Student: The target is thioredoxin from a Spirochaetaceae bacterium: MTSVQSVQDMENVVLSNTWVCIFFTRSNCAASAADLPRVRRMLNKFSDMVGCIFNIDDEPAAAGRYLVFDTPAVIVYFNGKPVIRQTGGVTPNEIYNALQQMHQQQDLS

The starting binder is: SEEERLKRALKLAEKEVKAAFNKGDYEIIVSIVEYFEFRLEKAKEKEKKKLLRKYLKEFRKFKREAKKRQ

A model of the two together, with the target as the first chain:
Amino acid sequence: MTSVQSVQDMENVVLSNTWVCIFFTRSNCAASAADLPRVRRMLNKFSDMVGCIFNIDDEPAAAGRYLVFDTPAVIVYFNGKPVIRQTGGVTPNEIYNALQQMHQQQDLS
Amino acid sequence: SEEERLKRALKLAEKEVKAAFNKGDYEIIVSIVEYFEFRLEKAKEKEKKKLLRKYLKEFRKFKREAKKRQ
């Protein structure tokens, strides 16, 4: 997973890659620190997933751009469109199951 | 608690509304207002609703003033 520090750079990643997962955090957020390793391990099961870490404290305007006012948060993009959104907490098992189903449907097409 | 998390979220949103207002970023203010209006619609607890209404009153004021300056 790669740290991204600006909204502009994050938008470029989202538009340039088929699958992007953004993990949103803030400095001094214990829940985010606890959940990041779980999300990272889950994302490693998908070889086509670009994983990014965005600390909102690096560019606070991201809170308004992504509507993320509580962390941890995850947004998953497919072809530049958001397909999974969890804010104020993350459930890696639910994200995994949704991604696995979406990848199966993509493979059948 | 969930109420404390909401208060922290609203305080962050307040900072972002004020910053967006000072920069003339009307669309960001609109997005923040719409997000918390949705949160209010879904809120079931009286204390959460009260807190959301308090901050939304302020956010809507910023939205109206920002629209006049477009």

Tutor: Every structure and outcome here is computed, and none has been confirmed by experiment.

Student: What happens with asparagine in place of the binder's Arg5, tryptophan in place of Ala9 and tryptophan in place of Ile28?

Tutor: That candidate comes out far behind in the prediction. In the starting design, our reference, Arg5 on helix 1 forms a salt bridge with target Asp70 and a hydrogen bond to the target's Gly88 backbone. Ala9 rests against target Phe69, and Ile28 on helix 2 grazes target Gly64. The candidate has no reliable placement, perhaps through lost charge or added bulk.

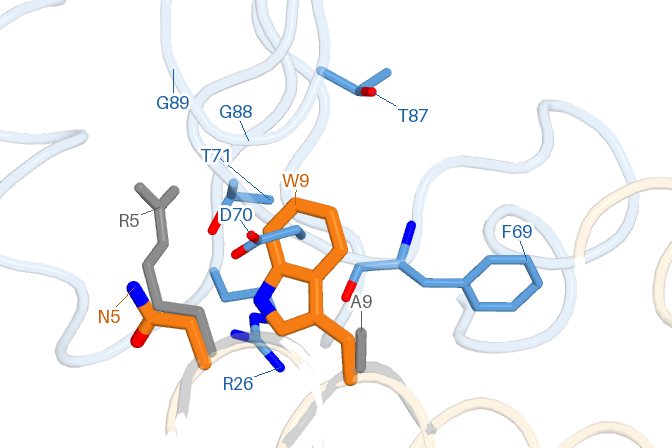
Trp9 and Asn5, overlaid on the reference pose near target Phe69 and Asp70, with old side chains gray, new ones orange and target residues blue. Here and below, any dashes link polar atoms that lie close in one sampled model; a bond that most other predictions lack is treated as absent in the text.

Student: Glutamate in place of Ala13, with asparagine in place of Ser31?

Tutor: It is a much poorer predicted binder. Ala13 sits against target Phe69 and Ser31 against target Leu67. The modelled fit becomes uncertain, possibly because these greasy neighbors suit larger polar groups badly.

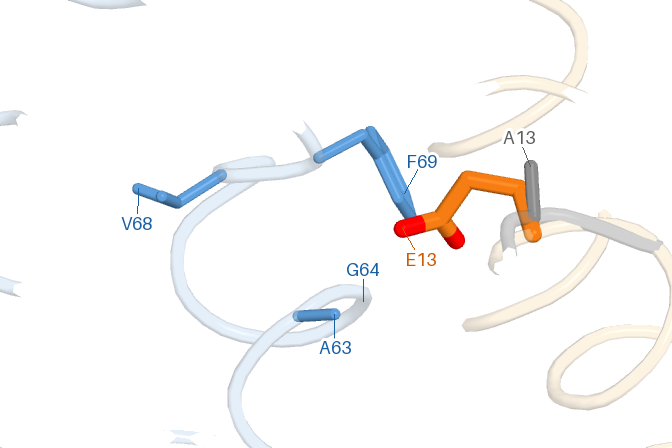
Glu13 overlaid near target Val68 and Phe69.

Student: Glutamine in place of Arg5, leucine in place of Ala13 and methionine in place of Ile28?

Tutor: Expect a far weaker binder, with no dependable pose. Glutamine cannot keep the salt bridge to target Asp70, and leucine may crowd target Phe69, but the mutations cannot be judged separately.

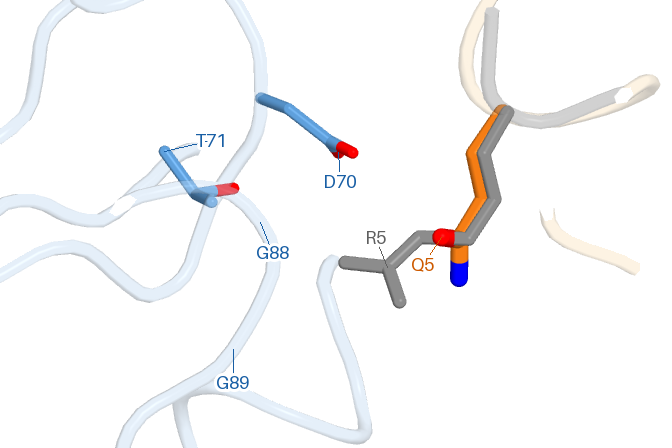
Gln5 overlaid near target Asp70 and Gly88.

Student: Valine in place of Ala13, and leucine in place of Ile28?

Tutor: This falls far behind in the prediction, without a settled pose. Both positions stay hydrophobic, so shape may matter beside target Phe69 or Gly64.

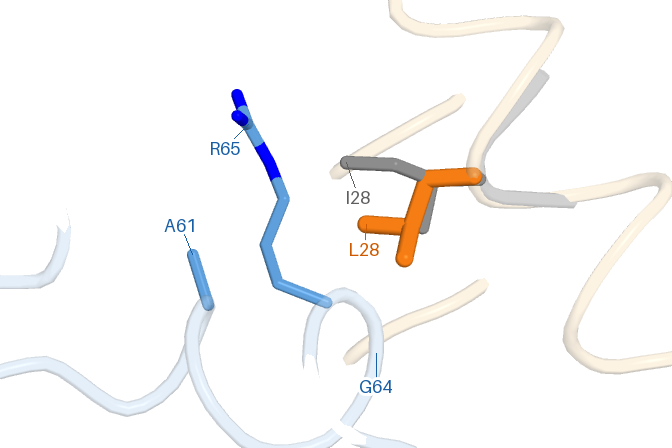
Leu28 overlaid near target Gly64 and Arg65.

Student: What about just tyrosine in place of Arg5?

Tutor: Predicted binding is far weaker, and the binder cannot be placed reliably. This isolates position 5. Tyrosine can donate a hydrogen bond, but lacks the positive charge that pairs with target Asp70.

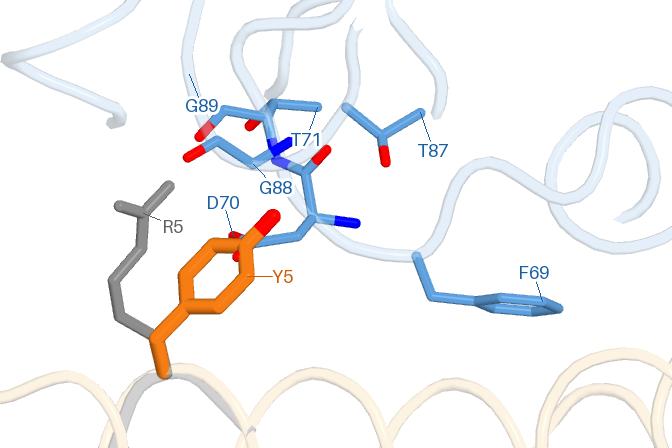
Tyr5 overlaid near target Asp70 and Gly88.

Student: Tyrosine in place of Glu16, leucine in place of Ser31 and threonine in place of Ile32?

Tutor: Together they make a much poorer predicted binder, its pose uncertain. Glu16 lies against target Pro60, and Ile32 against target Gly64 and Phe69. Threonine offers less hydrophobic surface, while the other replacements may be too bulky.

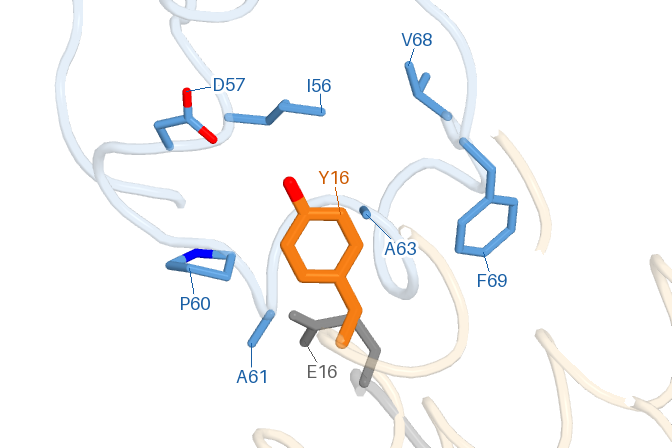
Tyr16 near target Pro60 and Ala63.

Student: Histidine in place of both Leu12 and Glu16?

Tutor: The prediction puts it far behind and finds no convincing fit. Leu12 nestles against target Ala63 and Phe69, and polar rings there and beside target Pro60 may fit poorly.

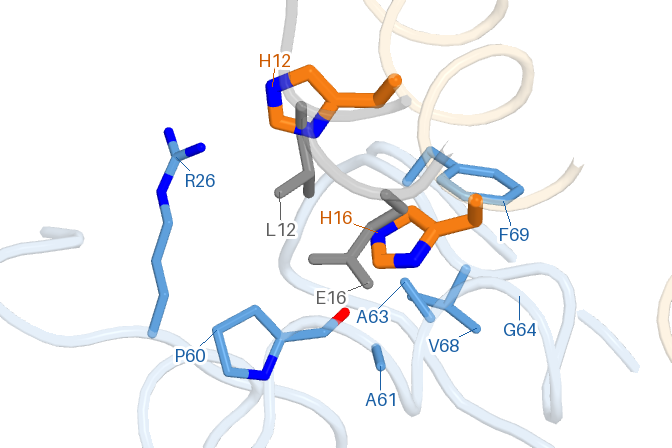
His12 and His16 near target Pro60, Ala63 and Phe69.

Student: Phenylalanine in place of Arg5?

Tutor: It is expected to bind far more weakly, again without a reliable pose. Like tyrosine, it suggests that a ring cannot replace arginine's polar bonds to target Asp70 and Gly88.

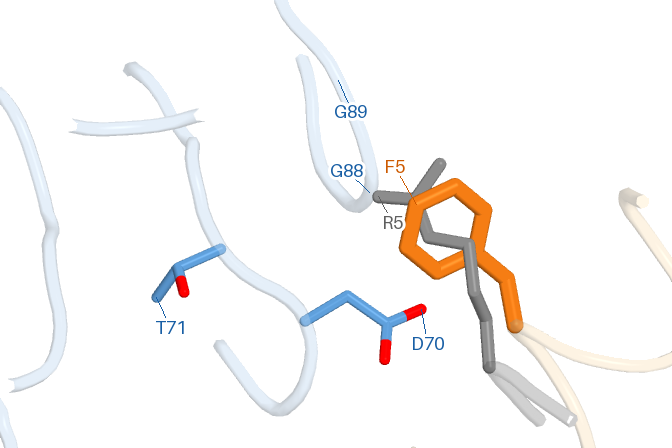
Phe5 near target Asp70 and Gly88.

Student: Glutamine in place of Arg5, leucine in place of Ala13 and methionine in place of Ile32?

Tutor: This is a far poorer predicted binder, with no clear placement. Losing the salt bridge might suffice, though the other mutations also reshape the surface meeting target Phe69.

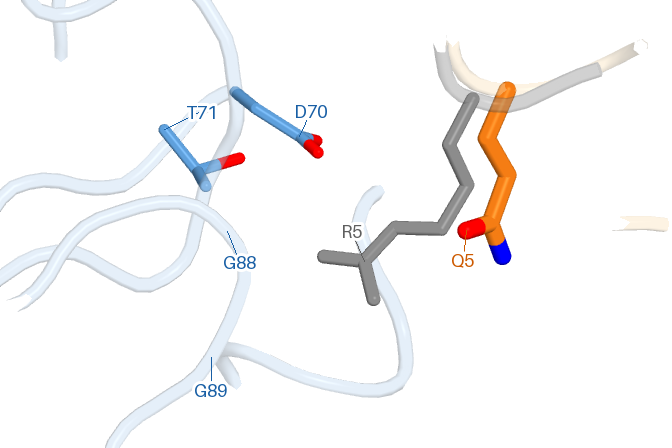
Gln5 overlaid near target Asp70 and Gly88.

Student: Valine in place of Leu12, aspartate in place of Ala13 and glutamine in place of Glu16?

Tutor: It lands far behind in the prediction, and its pose is doubtful. Valine shortens the reach toward target Ala63, and aspartate would put a charge against target Phe69. Either could hurt.

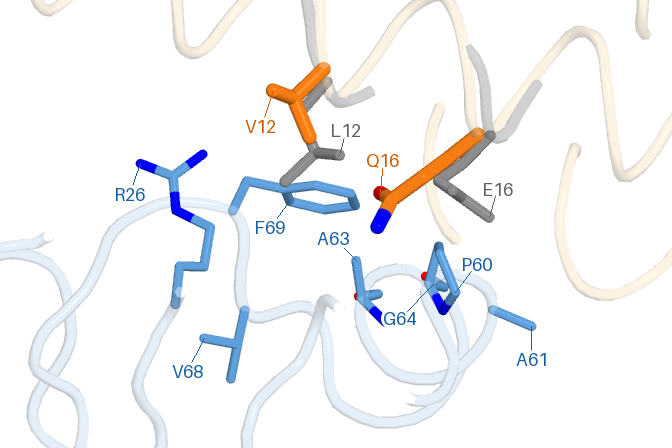
Val12 and Gln16 overlaid near target Pro60, Ala63 and Phe69.

Student: Histidine in place of Phe38, with phenylalanine in place of Lys46?

Tutor: This comes out far ahead in the prediction and becomes the reference. Neither position, on helices 2 and 3 respectively, touches the target consistently before or after, so contacts don't explain the gain. An effect on the binder's own fold is conceivable.

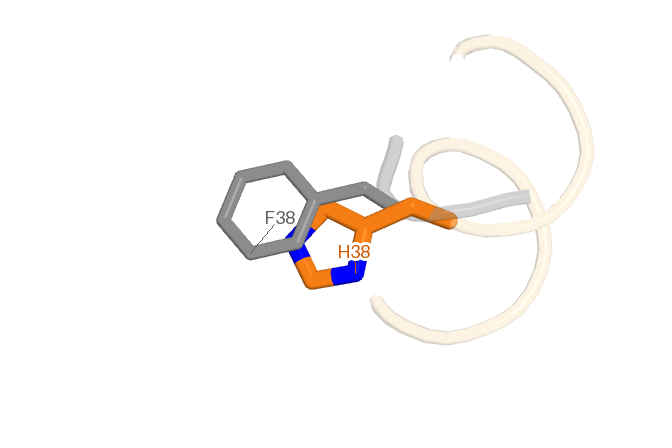
His38, with no target residue near enough to draw.

Student: Alanine in place of Glu16, leucine in place of Arg39 and alanine in place of Lys68?

Tutor: It is a better predicted binder, and all three mutations carry forward. Where Glu16 pressed on target Pro60, alanine lightly brushes target Pro60, Ala61, Ala63 and Gly64, and the binder's Leu12 gains contact with target Ile56. A smaller side chain may let the helices settle together, though positions 39 and 68, without lasting target contacts, could also contribute.

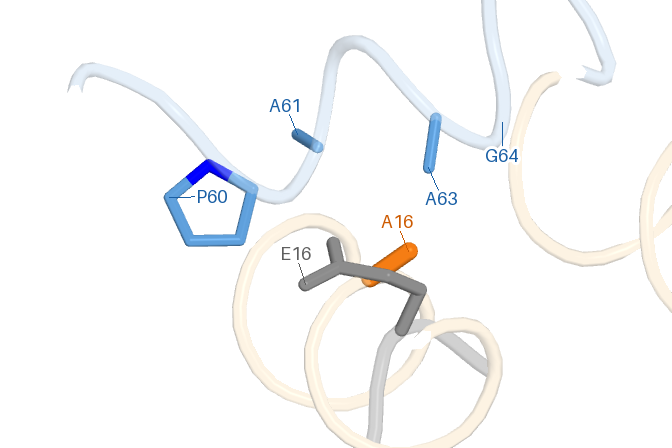
Ala16 near target Pro60, Ala61, Ala63 and Gly64.

Student: Serine in place of Ala9, lysine in place of Tyr35 and leucine in place of Phe36?

Tutor: Against the new reference, it is expected to be a much weaker binder. All three original residues touch target Phe69. Removing two aromatic rings and adding a hydroxyl may undo that hydrophobic cradle, and no reliable pose remains.

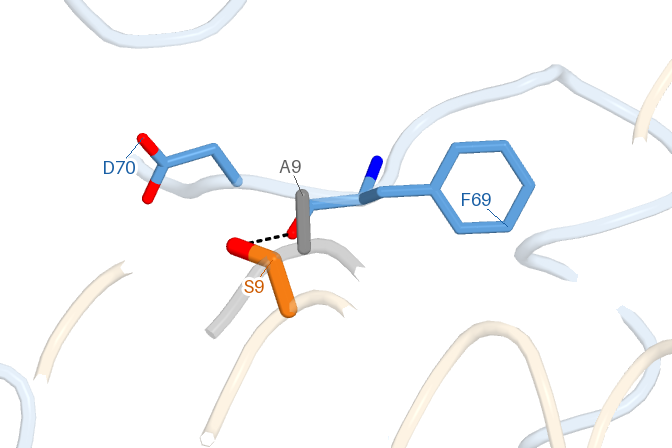
Ser9 near target Phe69 and Asp70.

Student: Leucine in place of Ala16, glutamate in place of Ile32 and arginine in place of Tyr35?

Tutor: The candidate trails far behind in the prediction, with no firm placement. Two charges replace side chains covering target Phe69, and burying charge is generally costly.

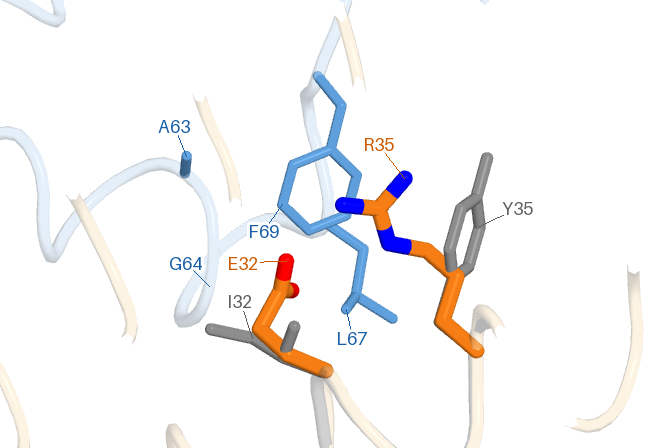
Glu32 and Arg35 overlaid near target Gly64, Leu67 and Phe69.

Student: Leucine in place of Arg5, and valine in place of Phe36?

Tutor: That gives a much poorer predicted binder, its pose unresolved. Leucine cannot pair with target Asp70, and valine may fall short of target Phe69.

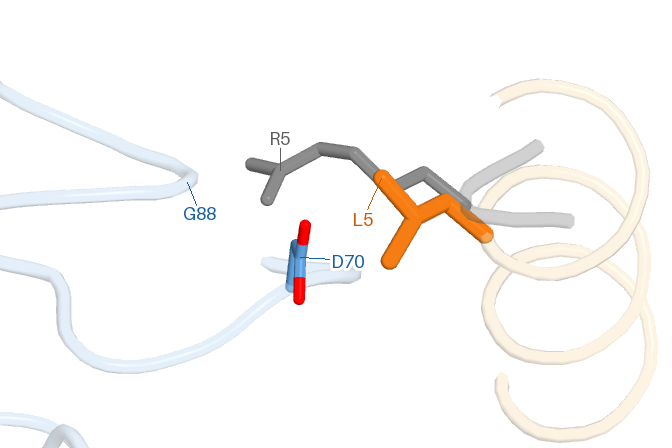
Leu5 near target Asp70 and Gly88.

Student: Valine in place of Ala9, glutamate in place of Lys23 and lysine in place of Tyr35?

Tutor: It comes out about level in the prediction, so the reference stays. Val9 keeps target Phe69 and adds Asp70, while the binder's Ile28 gains target Arg65. Position 23 loses its faint contact with target Glu59. Lys35 still lies against target Phe69, but approaches the like-charged target Arg85. Gains and losses may cancel, and lysine at 35 is tolerable in this combination.

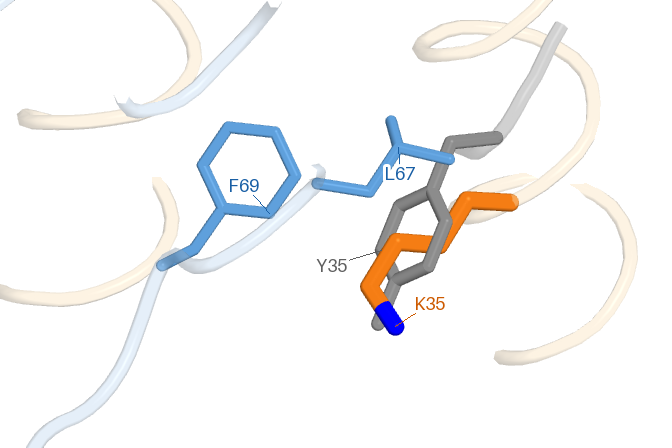
Lys35 near target Leu67 and Phe69.

Student: Serine in place of Ala20?

Tutor: This is expected to be a stronger binder, and it becomes the reference. Ala20, on helix 1, has no lasting target contact, whereas serine grazes target Ala61, and the binder's Ile28 now meets target Arg65. A subtle shift in fit may be responsible.

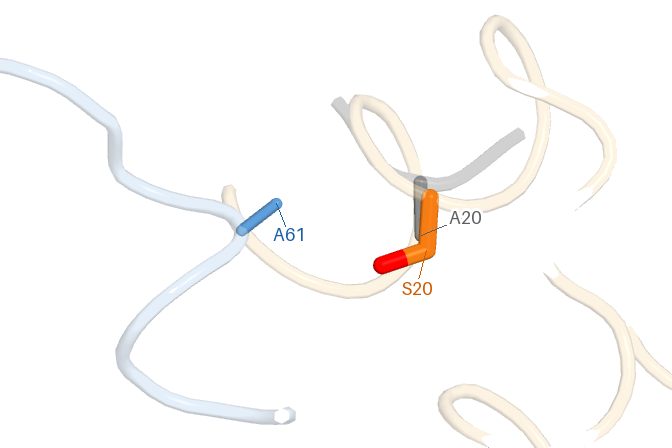
Ser20 near target Ala61.

Student: Histidine in place of Arg5, proline in place of Ala13 and isoleucine in place of Tyr35?

Tutor: The prediction leaves it far behind, with no trustworthy pose. Mostly uncharged histidine is a poor partner for target Asp70, proline may disrupt helix 1, and Tyr35's ring is lost from target Leu67 and Phe69.

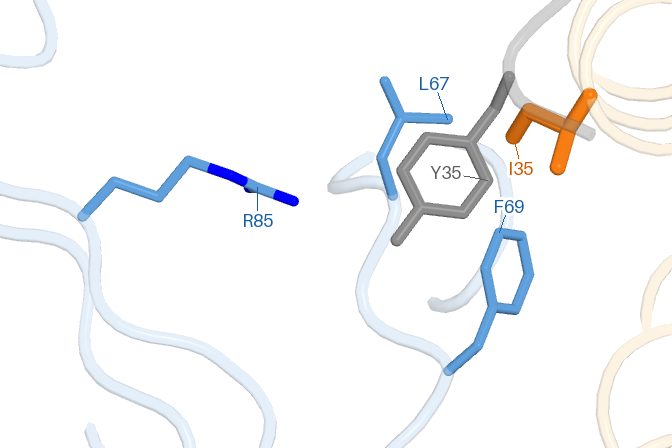
Ile35 near target Leu67, Phe69 and Arg85.

Student: Leucine in place of Ala16, with glutamate in place of Phe36?

Tutor: It is a far poorer predicted binder and cannot be placed with confidence. Leucine may crowd the target around Pro60, while glutamate swaps a ring for a charge beside target Phe69.

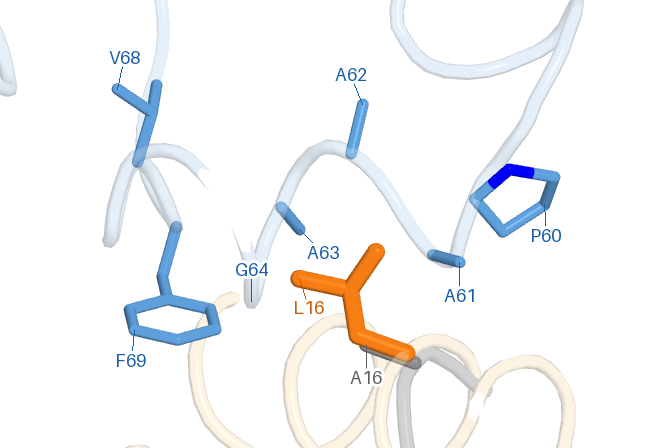
Leu16 overlaid near target Pro60, Ala63 and Gly64.

Student: Which design is best overall?

Tutor: The one carrying Ala16, Ser20, His38, Leu39, Phe46 and Ala68, far ahead of the start in the prediction and with a confidently modelled interface: SEEERLKRALKLAEKAVKASFNKGDYEIIVSIVEYFEHLLEKAKEFEKKKLLRKYLKEFRKFKREAKARQ

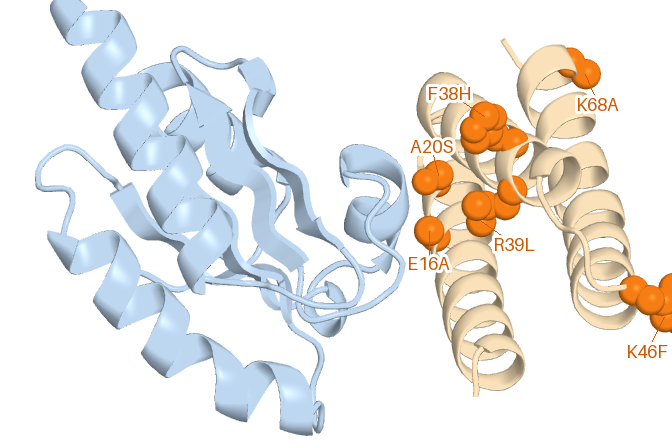
The final complex, target pale blue and binder pale orange, with mutated side chains as orange spheres.

Student: So what does this target want from a binder?

Tutor: The predictions favor a hydrophobic cradle for target Phe69, built from the binder's small Ala9 and Ala13, aliphatic Leu12 and Ile32, and aromatic Tyr35 and Phe36, with some latitude at 9 and 35. They favor Arg5 facing target Asp70 and Gly88. Along the target's helix, they favor small residues at 16 and 20, with Ile28 against target Gly64 and Arg65, while Lys23 pairs with target Glu59. His38 and Phe46 help as a pair, for reasons the contacts leave open.

They argue most directly against an aromatic ring replacing Arg5. Enlarging Ala13, adding bulk at 16 and putting acidic residues beside target Phe69 also look best avoided, though that evidence comes only from combined mutations.